Designing a nanobody against an Actinomadura DUF4404 protein

The target is a DUF4404 family protein from Actinomadura, or possibly one domain of it. The binder is a 116-residue nanobody.

Target sequence: MTQNQQINAGPPREVEEALARVERLLDAHAGDLDEPGRARRDLADVREEADSDDPDTERMEGALTRLGRRVTGVAVLAEAVHALGTAIGVGG

Starting nanobody: QVQLVESGGGLVQPRGSLRLSCAASGFTLVFFTVSWYRQAPGKEREMVSTIRAFLGSTNYSDSVKGRFTISRDNAKNTVYLHMNSLKPEDTAVYYCNAEGVSPDPWGQGTQVTVSS

The two are predicted to dock like this:
């Protein structure tokens, strides 16, 4: 009995791919943002809720809204954040 | 430069239909709650309908519920107000507003006139 089997309930693959895409685009476009560190923190909040066993829809929407408003002027990044919200089921 | 532009108003007969558009530029609409308001001559401006940021849940005033539908097309960065079963009391200038955009934009409005 040397191994624990643990069922990981992490986010669906589509959500993880969307999260990863936003992370890459944030890194690539950090210089176009006023406060890229705060955008990264807002994205981390989204990831934390997506990984939760009991995600809070309002907390998720709030983090996505803050992130989206920070990146609204960078079209490709705004599009990626919107796609992330859609994958999670919050962006309509 | 952030901007909202209303369009689609006009003269229509009772029980007719119109679709109003609220097109945004300089910002991405999906991240903001968008509302339609209207103001008839001599009356106070009143909220007509709202579509919430992201989730897209909708709300309607009692006077338009069941007749008007708000929707959002994210690819066109536009919010619509689909107006059916129009009545003379719907005659007003219609405005859209996006909460939390700086500066808080209001458009020039679009006139809807329902003949009596």
């Amino acid at each position: 009995m040397t191994q624990n089997q643990q069922i990981n309930a992490g986010p669906p693959r589509e959500v993880e791919e969307a999260l990863a895409r936003v992370e890459r685009l944030l890194d690539a476009h950090a210089g176009d943002l006023d406060e890229p560190g705060r955008a990264r923190r807002d994205l981390a909040d989204v990831r934390e809720e997506a990984d939760s066993d009991d995600p809070d829809t309002e907390r998720m929407e709030g983090a996505l809204t803050r992130l989206g408003r920070r990146v609204t002027g960078v079209a490709v990044l705004a599009e990626a954040v919107h796609a992330l919200g859609t994958a999670i089921g919050v962006g309509g | 430069q952030v901007q909202l532009v209303e369009s689609g108003g006009g003269l229509v007969q009772p029980r007719g239909s119109l679709r109003l558009s609220c097109a945004a530029s300089g910002f991405t609409l999906v991240f903001f709650t968008v509302s339609w308001y209207r103001q008839a001559p001599g009356k106070e401006r009143e909220m007509v309908s709202t579509i919430r940021a992201f989730l897209g849940s909708t709300n309607y005033s009692d006077s338009v519920k069941g007749r008007f539908t708000i929707s959002r097309d994210n690819a066109k960065n536009t919010v619509y107000l689909h107006m059916n079963s129009l009545k003379p009391e719907d005659t007003a200038v219609y405005y859209c507003n996006a909460e939390g955009v700086s500066p808080d934009p209001w458009g020039q409005g679009t006139q809807v006139t329902v003949s009596s």

The site spans the target's helical residues from T57 to R69 and from A78 to H82, together with loop residues T72 and G89 to G92. Numbering runs sequentially along each chain and follows no antibody scheme. Every structure and every change in binding described here is computed, and none is measured. Each mutant is compared with the parent sequence, meaning the best design so far.

1. What does F27->L/F31->Y/F54->L do? In the binder's CDR1, F27 grazes target T72, while F31 lies against G68, A78, V81 and H82 and makes a backbone hydrogen bond to R69. In CDR2, F54 covers E61, L64, T65, V90 and G91. Result: The mutant is predicted to be severely damaging, and it cannot be placed reliably on the target. No single substitution can be blamed.

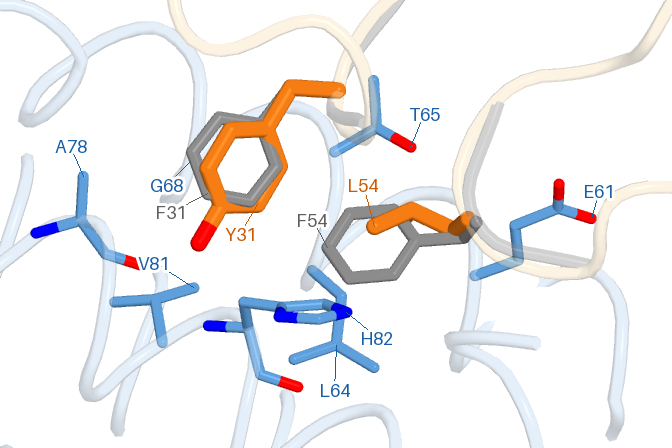
F31->Y and F54->L laid onto the parent's pose near target L64, T65, V81 and H82, with old side chains gray, new ones orange and target residues blue. Dashes in these pictures mark polar contacts in a single prediction; the text counts only contacts that most of the models share.

2. How about F32->K, where the CDR1 ring rests against target R69? Result: Heavy damage is predicted, and the binding mode becomes uncertain. Arginine can lie flat against an aromatic ring, so losing that surface probably matters, and lysine adds a like charge.

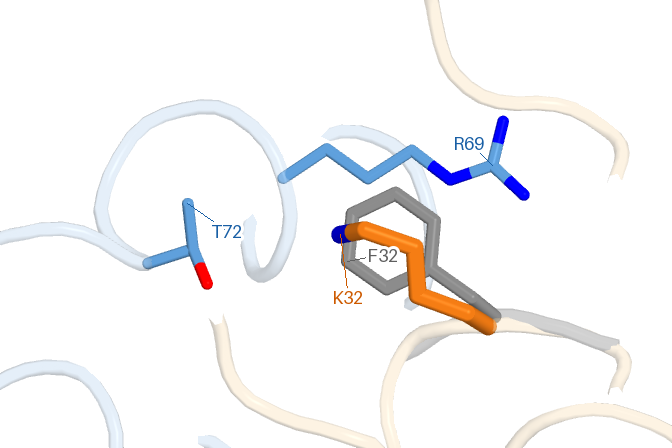
F32->K laid onto the parent's pose, with target R69 and T72.

3. What follows from R52->H, given that this CDR2 arginine forms a salt bridge with target E61? Result: The substitution is predicted to be damaging, with no dependable placement. Histidine is shorter and mostly uncharged, so it is probably a poorer partner for glutamate.

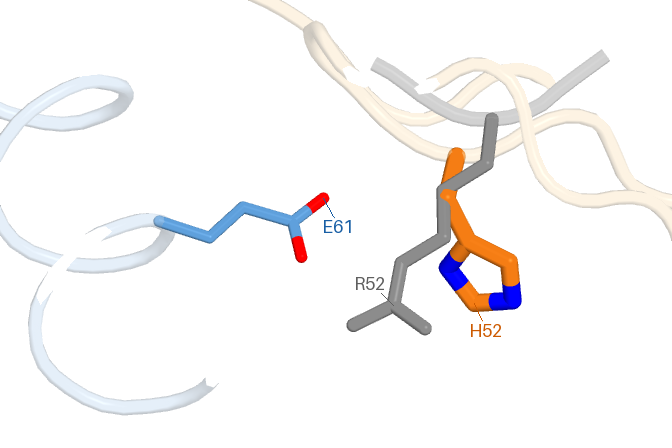
R52->H beside target E61.

4. What happens with F54->I, replacing the ring that spans target E61, L64, T65, V90 and G91? Result: This is predicted to be damaging, and the complex is poorly defined. Isoleucine is hydrophobic, but its branch next to the backbone may fit badly here.

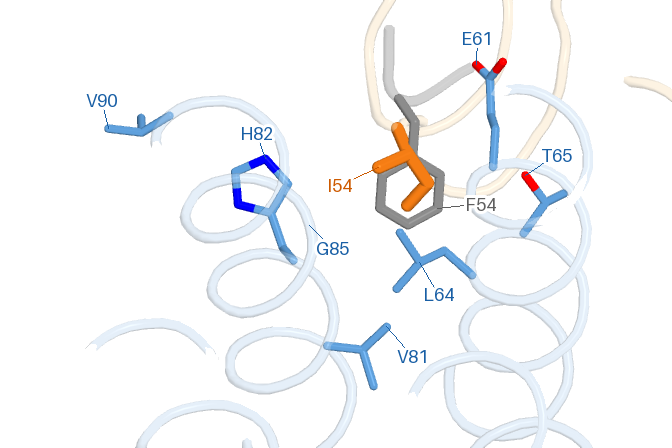
F54->I among target E61, L64, T65 and V90.

5. Now take F32->D: how does an acid fare in place of the ring against target R69? Result: It is predicted to be strongly damaging, and no trustworthy complex emerges. Both charges have now lost to phenylalanine, suggesting that a broad contact surface counts for more than charge.

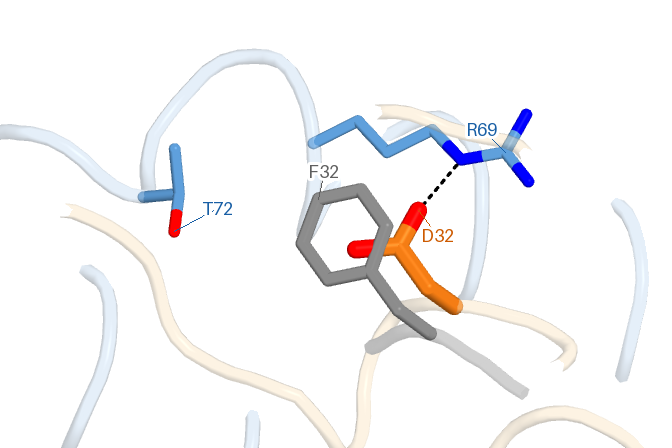
F32->D with target R69 and T72.

6. And F54->Y, which adds a hydroxyl to the ring lying on target L64, T65 and V90? Result: The prediction is that it is damaging, with the binder's position unresolved. The hydroxyl may lack room or a hydrogen-bonding partner.

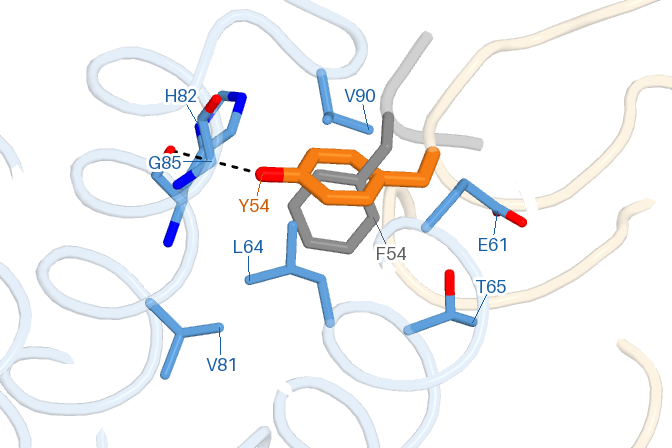
F54->Y among target E61, L64, T65 and V90.

7. What about A53->P, at a CDR2 residue that only brushes target E61? Result: Proline is predicted to be advantageous, and this mutant becomes the parent sequence. P53 sits against target T65. Its ring supplies a nonpolar contact and may also steady the loop in a useful shape.

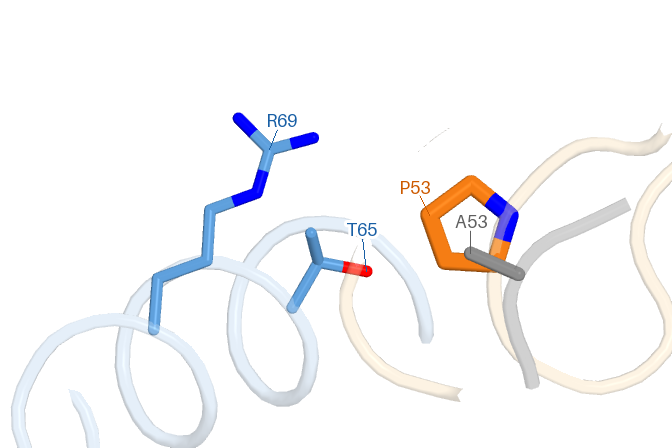
A53->P with target T65 and R69.

8. What does L55->P do further along CDR2? In the present parent, L55 touches target V90, G91 and G92 and shares a main-chain hydrogen bond with V90. Result: The substitution is predicted to be damaging. P55 touches E61 and loses the contacts with the target's tail. Proline's restricted backbone and missing amide hydrogen are plausible causes.

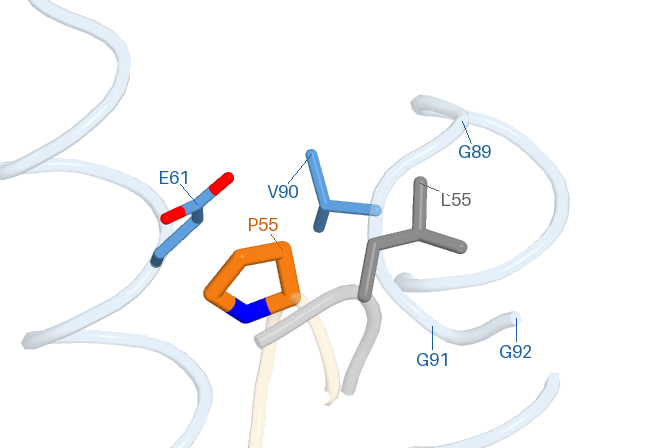
L55->P with target E61 and G89 to G92.

9. How does V30->Q fare, where the CDR1 valine leans on target H82? Result: The model finds it highly damaging and gives no reliable arrangement. A compact nonpolar group probably suits the histidine ring better than a longer, polar amide does.

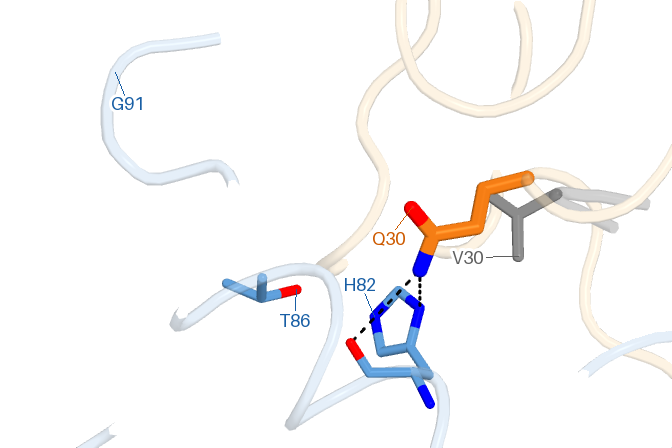
V30->Q with target H82, T86 and G91.

10. What comes of F31->S/F32->W/L55->P? Binder F31 fills the patch around target G68, A78, V81 and H82, F32 now touches R69 and T72, and L55 holds the tail. Result: Together they are predicted to be very damaging, leaving the docking uncertain. P55 has already lost alone, and serine removes most of the side chain at 31, so little can be inferred about W32.

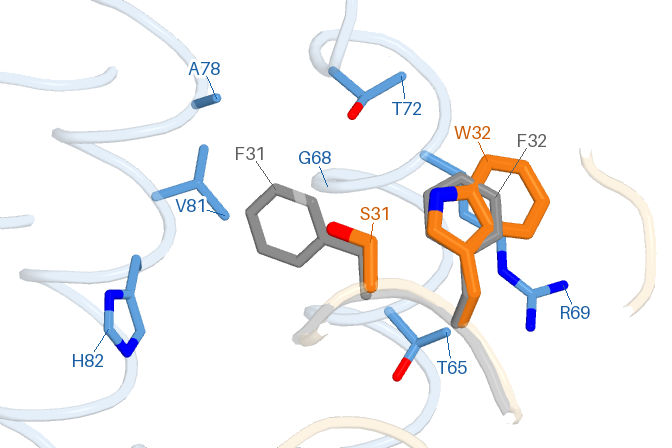
F31->S and F32->W laid onto the parent's pose, with target G68, R69, T72, V81 and H82.

11. What of F32->S/L55->S/E99->L? Binder F32 meets target R69 and T72, L55 meets V90 to G92, and E99 in CDR3 has only glancing contact with R69. Result: The combination is predicted to be severely damaging. Yet S32 and the L99 backbone hydrogen-bond to R69, S55 bonds to the V90 backbone, and R52 regains a salt bridge with E61. Meanwhile T28 loses T72, P53 loses T65 and F54 loses G91. The new polar contacts apparently fail to repay the lost packing, though the substitutions cannot be separated.

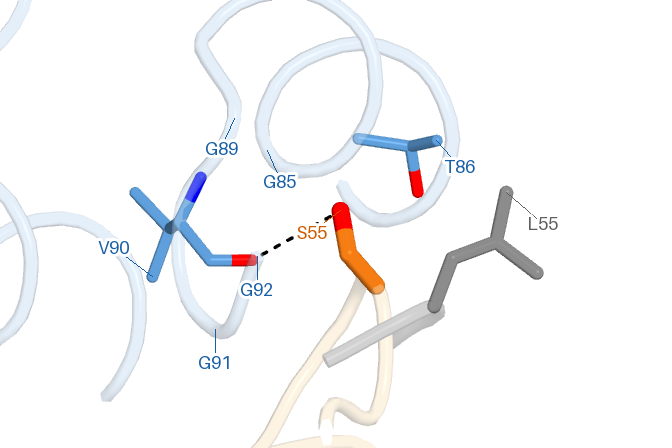
L55->S with the parent laid onto the mutant's pose, near target G89 to G92.

12. What does F54->L do alone, now that P53 is present and the ring touches target L64, T65, V90 and G91? Result: Leucine is predicted to be advantageous and is carried forward. L54 contacts E61, L64 and G91, while binder F31 loses A78. The contacts do not explain the gain. Unlike isoleucine, leucine branches away from the backbone, which may suit this loop, although isoleucine was tried without P53.

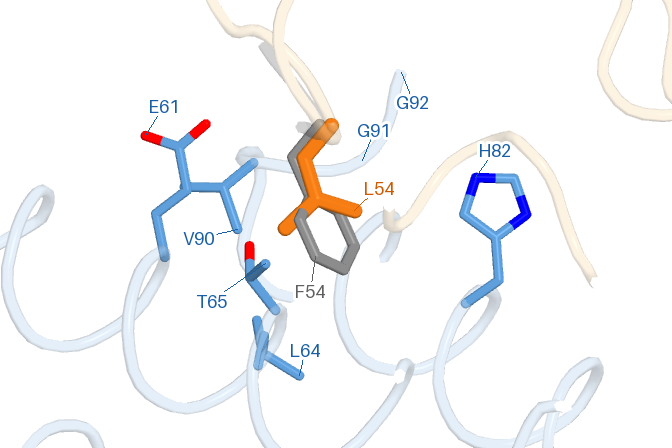
F54->L among target E61, L64, T65, V90 and G91.

13. How about F31->W, enlarging the ring that lies on target G68, V81 and H82? Result: A large, damaging effect is predicted, and the binder has no clear placement. Glycine's lack of a side chain may leave a hollow that fits phenylalanine but cannot take an indole.

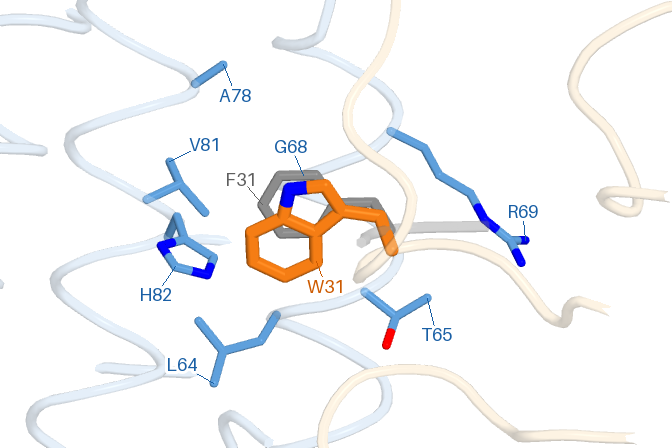
F31->W near target G68, R69, V81 and H82.

14. What happens with T28->L/F32->W/L55->R? Binder T28 in CDR1 makes a backbone hydrogen bond to target T72, and F32 touches R69 and T72. L55 now contacts V90 and makes a backbone hydrogen bond to E61. Result: The set is predicted to be advantageous, and all three enter the parent sequence. L28 settles against A78 and E79, and W32 stays on R69, though positions 27, 28 and 32 give up their T72 contacts. R55 keeps the leucine's contacts and adds a salt bridge with E61. Extra nonpolar contact and charge pairing are plausible benefits, but this mutant cannot divide the credit.

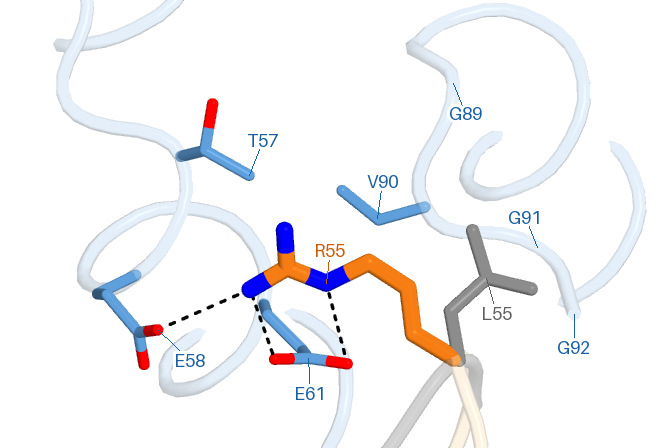
L55->R with target E58, E61 and V90.

15. What does L28->V do to the side chain resting on target A78 and E79? Result: Valine is predicted to be damaging. It loses both contacts and recovers the backbone hydrogen bond to T72 that threonine made. Leucine's longer reach to the helix seems to be worth more than that bond.

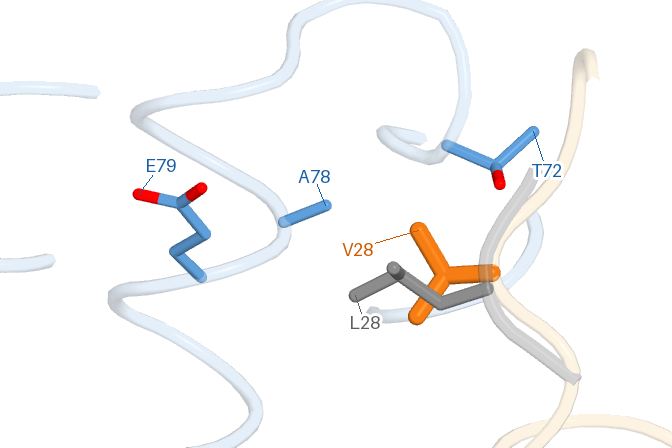
L28->V with target T72, A78 and E79.

16. What about R55->D, at the arginine that pairs with target E61 and touches V90? Result: The charge reversal is predicted to be strongly damaging. D55 puts a negative charge close to E61, and framework residue N74 loses a hydrogen bond to the target's G92 backbone, although L54 gains T65. Trading attraction for repulsion is the likely cause.

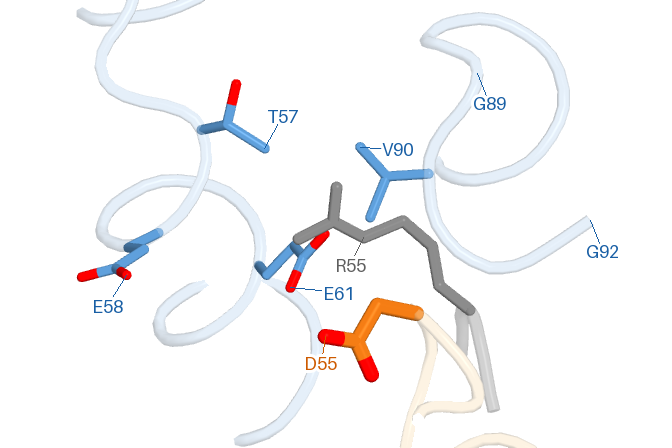
R55->D with target E58, E61 and V90.

17. How does L54->V fare, where leucine contacts target E61, L64, V90 and G91? Result: Severe damage is predicted. V54 touches E61, T65 and V90 but loses L64 and G91, and binder F31 now meets L64. Valine is shorter and, like isoleucine, branches beside the backbone, so shape seems to matter as well as hydrophobicity.

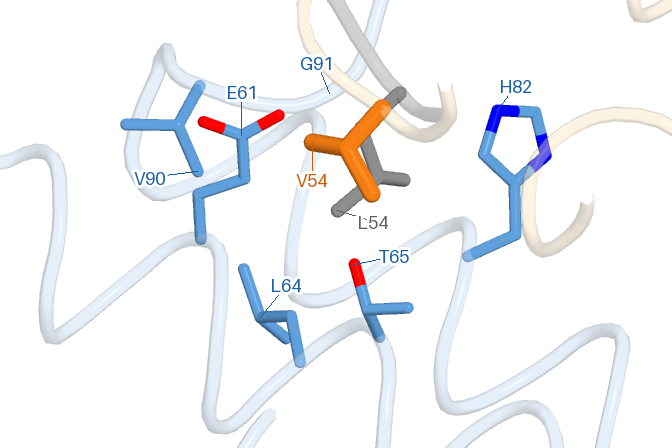
L54->V among target E61, L64, T65, V90 and G91.

18. What follows from L28->V/F31->R/T33->L? Binder L28 lies on target A78 and E79, F31 on G68, V81 and H82, and T33 in CDR1 just skims R69. Result: The mutant is predicted to be highly damaging, with no credible binding mode. V28 has already lost alone, and R31 would bring a charge into a largely nonpolar patch near R69. The effect of L33 is unknown.

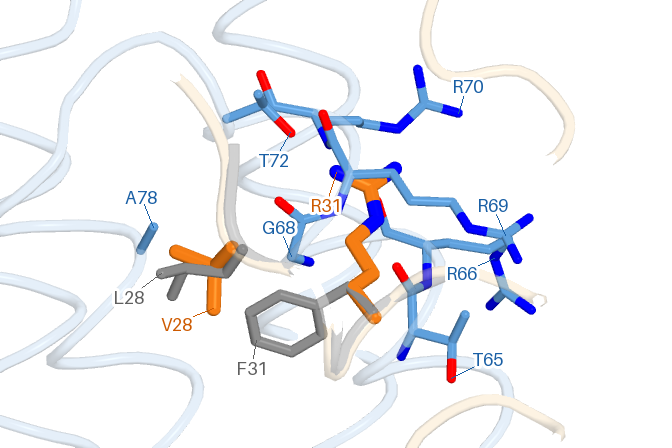
F31->R and L28->V laid onto the parent's pose, with target G68, R69, T72 and A78.

19. What comes of W32->F/L54->F/R55->S? Binder W32 rests on target R69, L54 lies between L64 and the tail, and R55 pairs with E61. Result: These substitutions are predicted to be very damaging. F32 adds T72, F54 adds T65 and a main-chain hydrogen bond with G92, and binder L28 and F31 pick up T72 and A78 respectively. S55, however, offers E61 a hydrogen bond in place of the salt bridge. That loss and the reversal of the earlier gain at 54 may both contribute, and a wider set of contacts does not compensate.

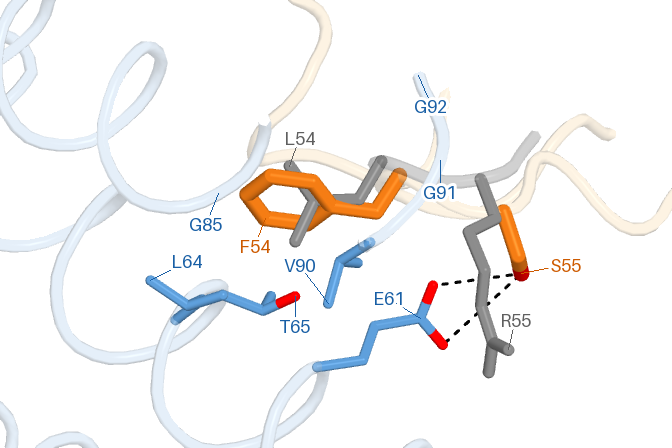
L54->F and R55->S with target E61, L64, T65 and V90 to G92.

The best design is mutant 14, which carries T28->L/F32->W/A53->P/F54->L/L55->R relative to the start. It is predicted to bind far better than the starting nanobody, and its interface is modelled with confidence.

Final nanobody: QVQLVESGGGLVQPRGSLRLSCAASGFLLVFWTVSWYRQAPGKEREMVSTIRPLRGSTNYSDSVKGRFTISRDNAKNTVYLHMNSLKPEDTAVYYCNAEGVSPDPWGQGTQVTVSS

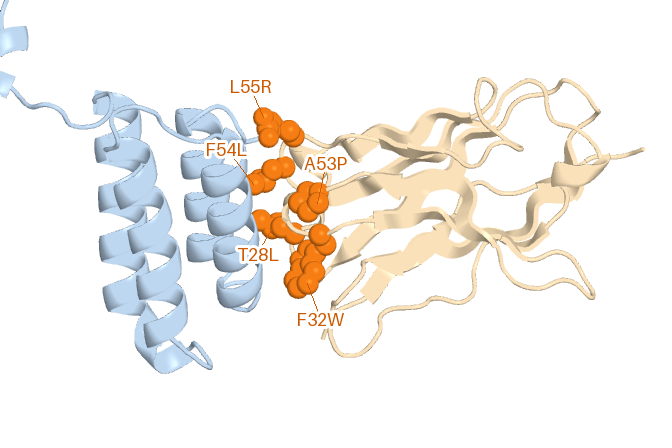
The final complex, with the target pale blue, the binder pale orange and side chains that differ from the start as orange spheres.

What, then, does this target want from a binder? The predictions favor an interface carried by CDR1 and CDR2, with framework N74 touching target H82 and bonding to the G92 backbone. In CDR1, they favor leucine at 28 to reach A78 and E79, a compact valine at 30 against H82, and phenylalanine at 31 over G68, V81 and H82. Position 32 suits an aromatic ring against R69, although tryptophan is never tested alone. In CDR2, they favor proline at 53 against T65, leucine at 54 between L64 and the tail, and arginine at 55 to pair with E61. Arginine also beats histidine at 52, though its salt bridge is absent from the final model.

The predictions argue against valine at 28, glutamine at 30, a larger ring at 31 and either charge at 32. They also disfavor isoleucine, valine or tyrosine at 54, and proline or an acid at 55. Overall, they favor closely fitted nonpolar side chains and a positive charge facing E61 over simply adding hydrogen bonds.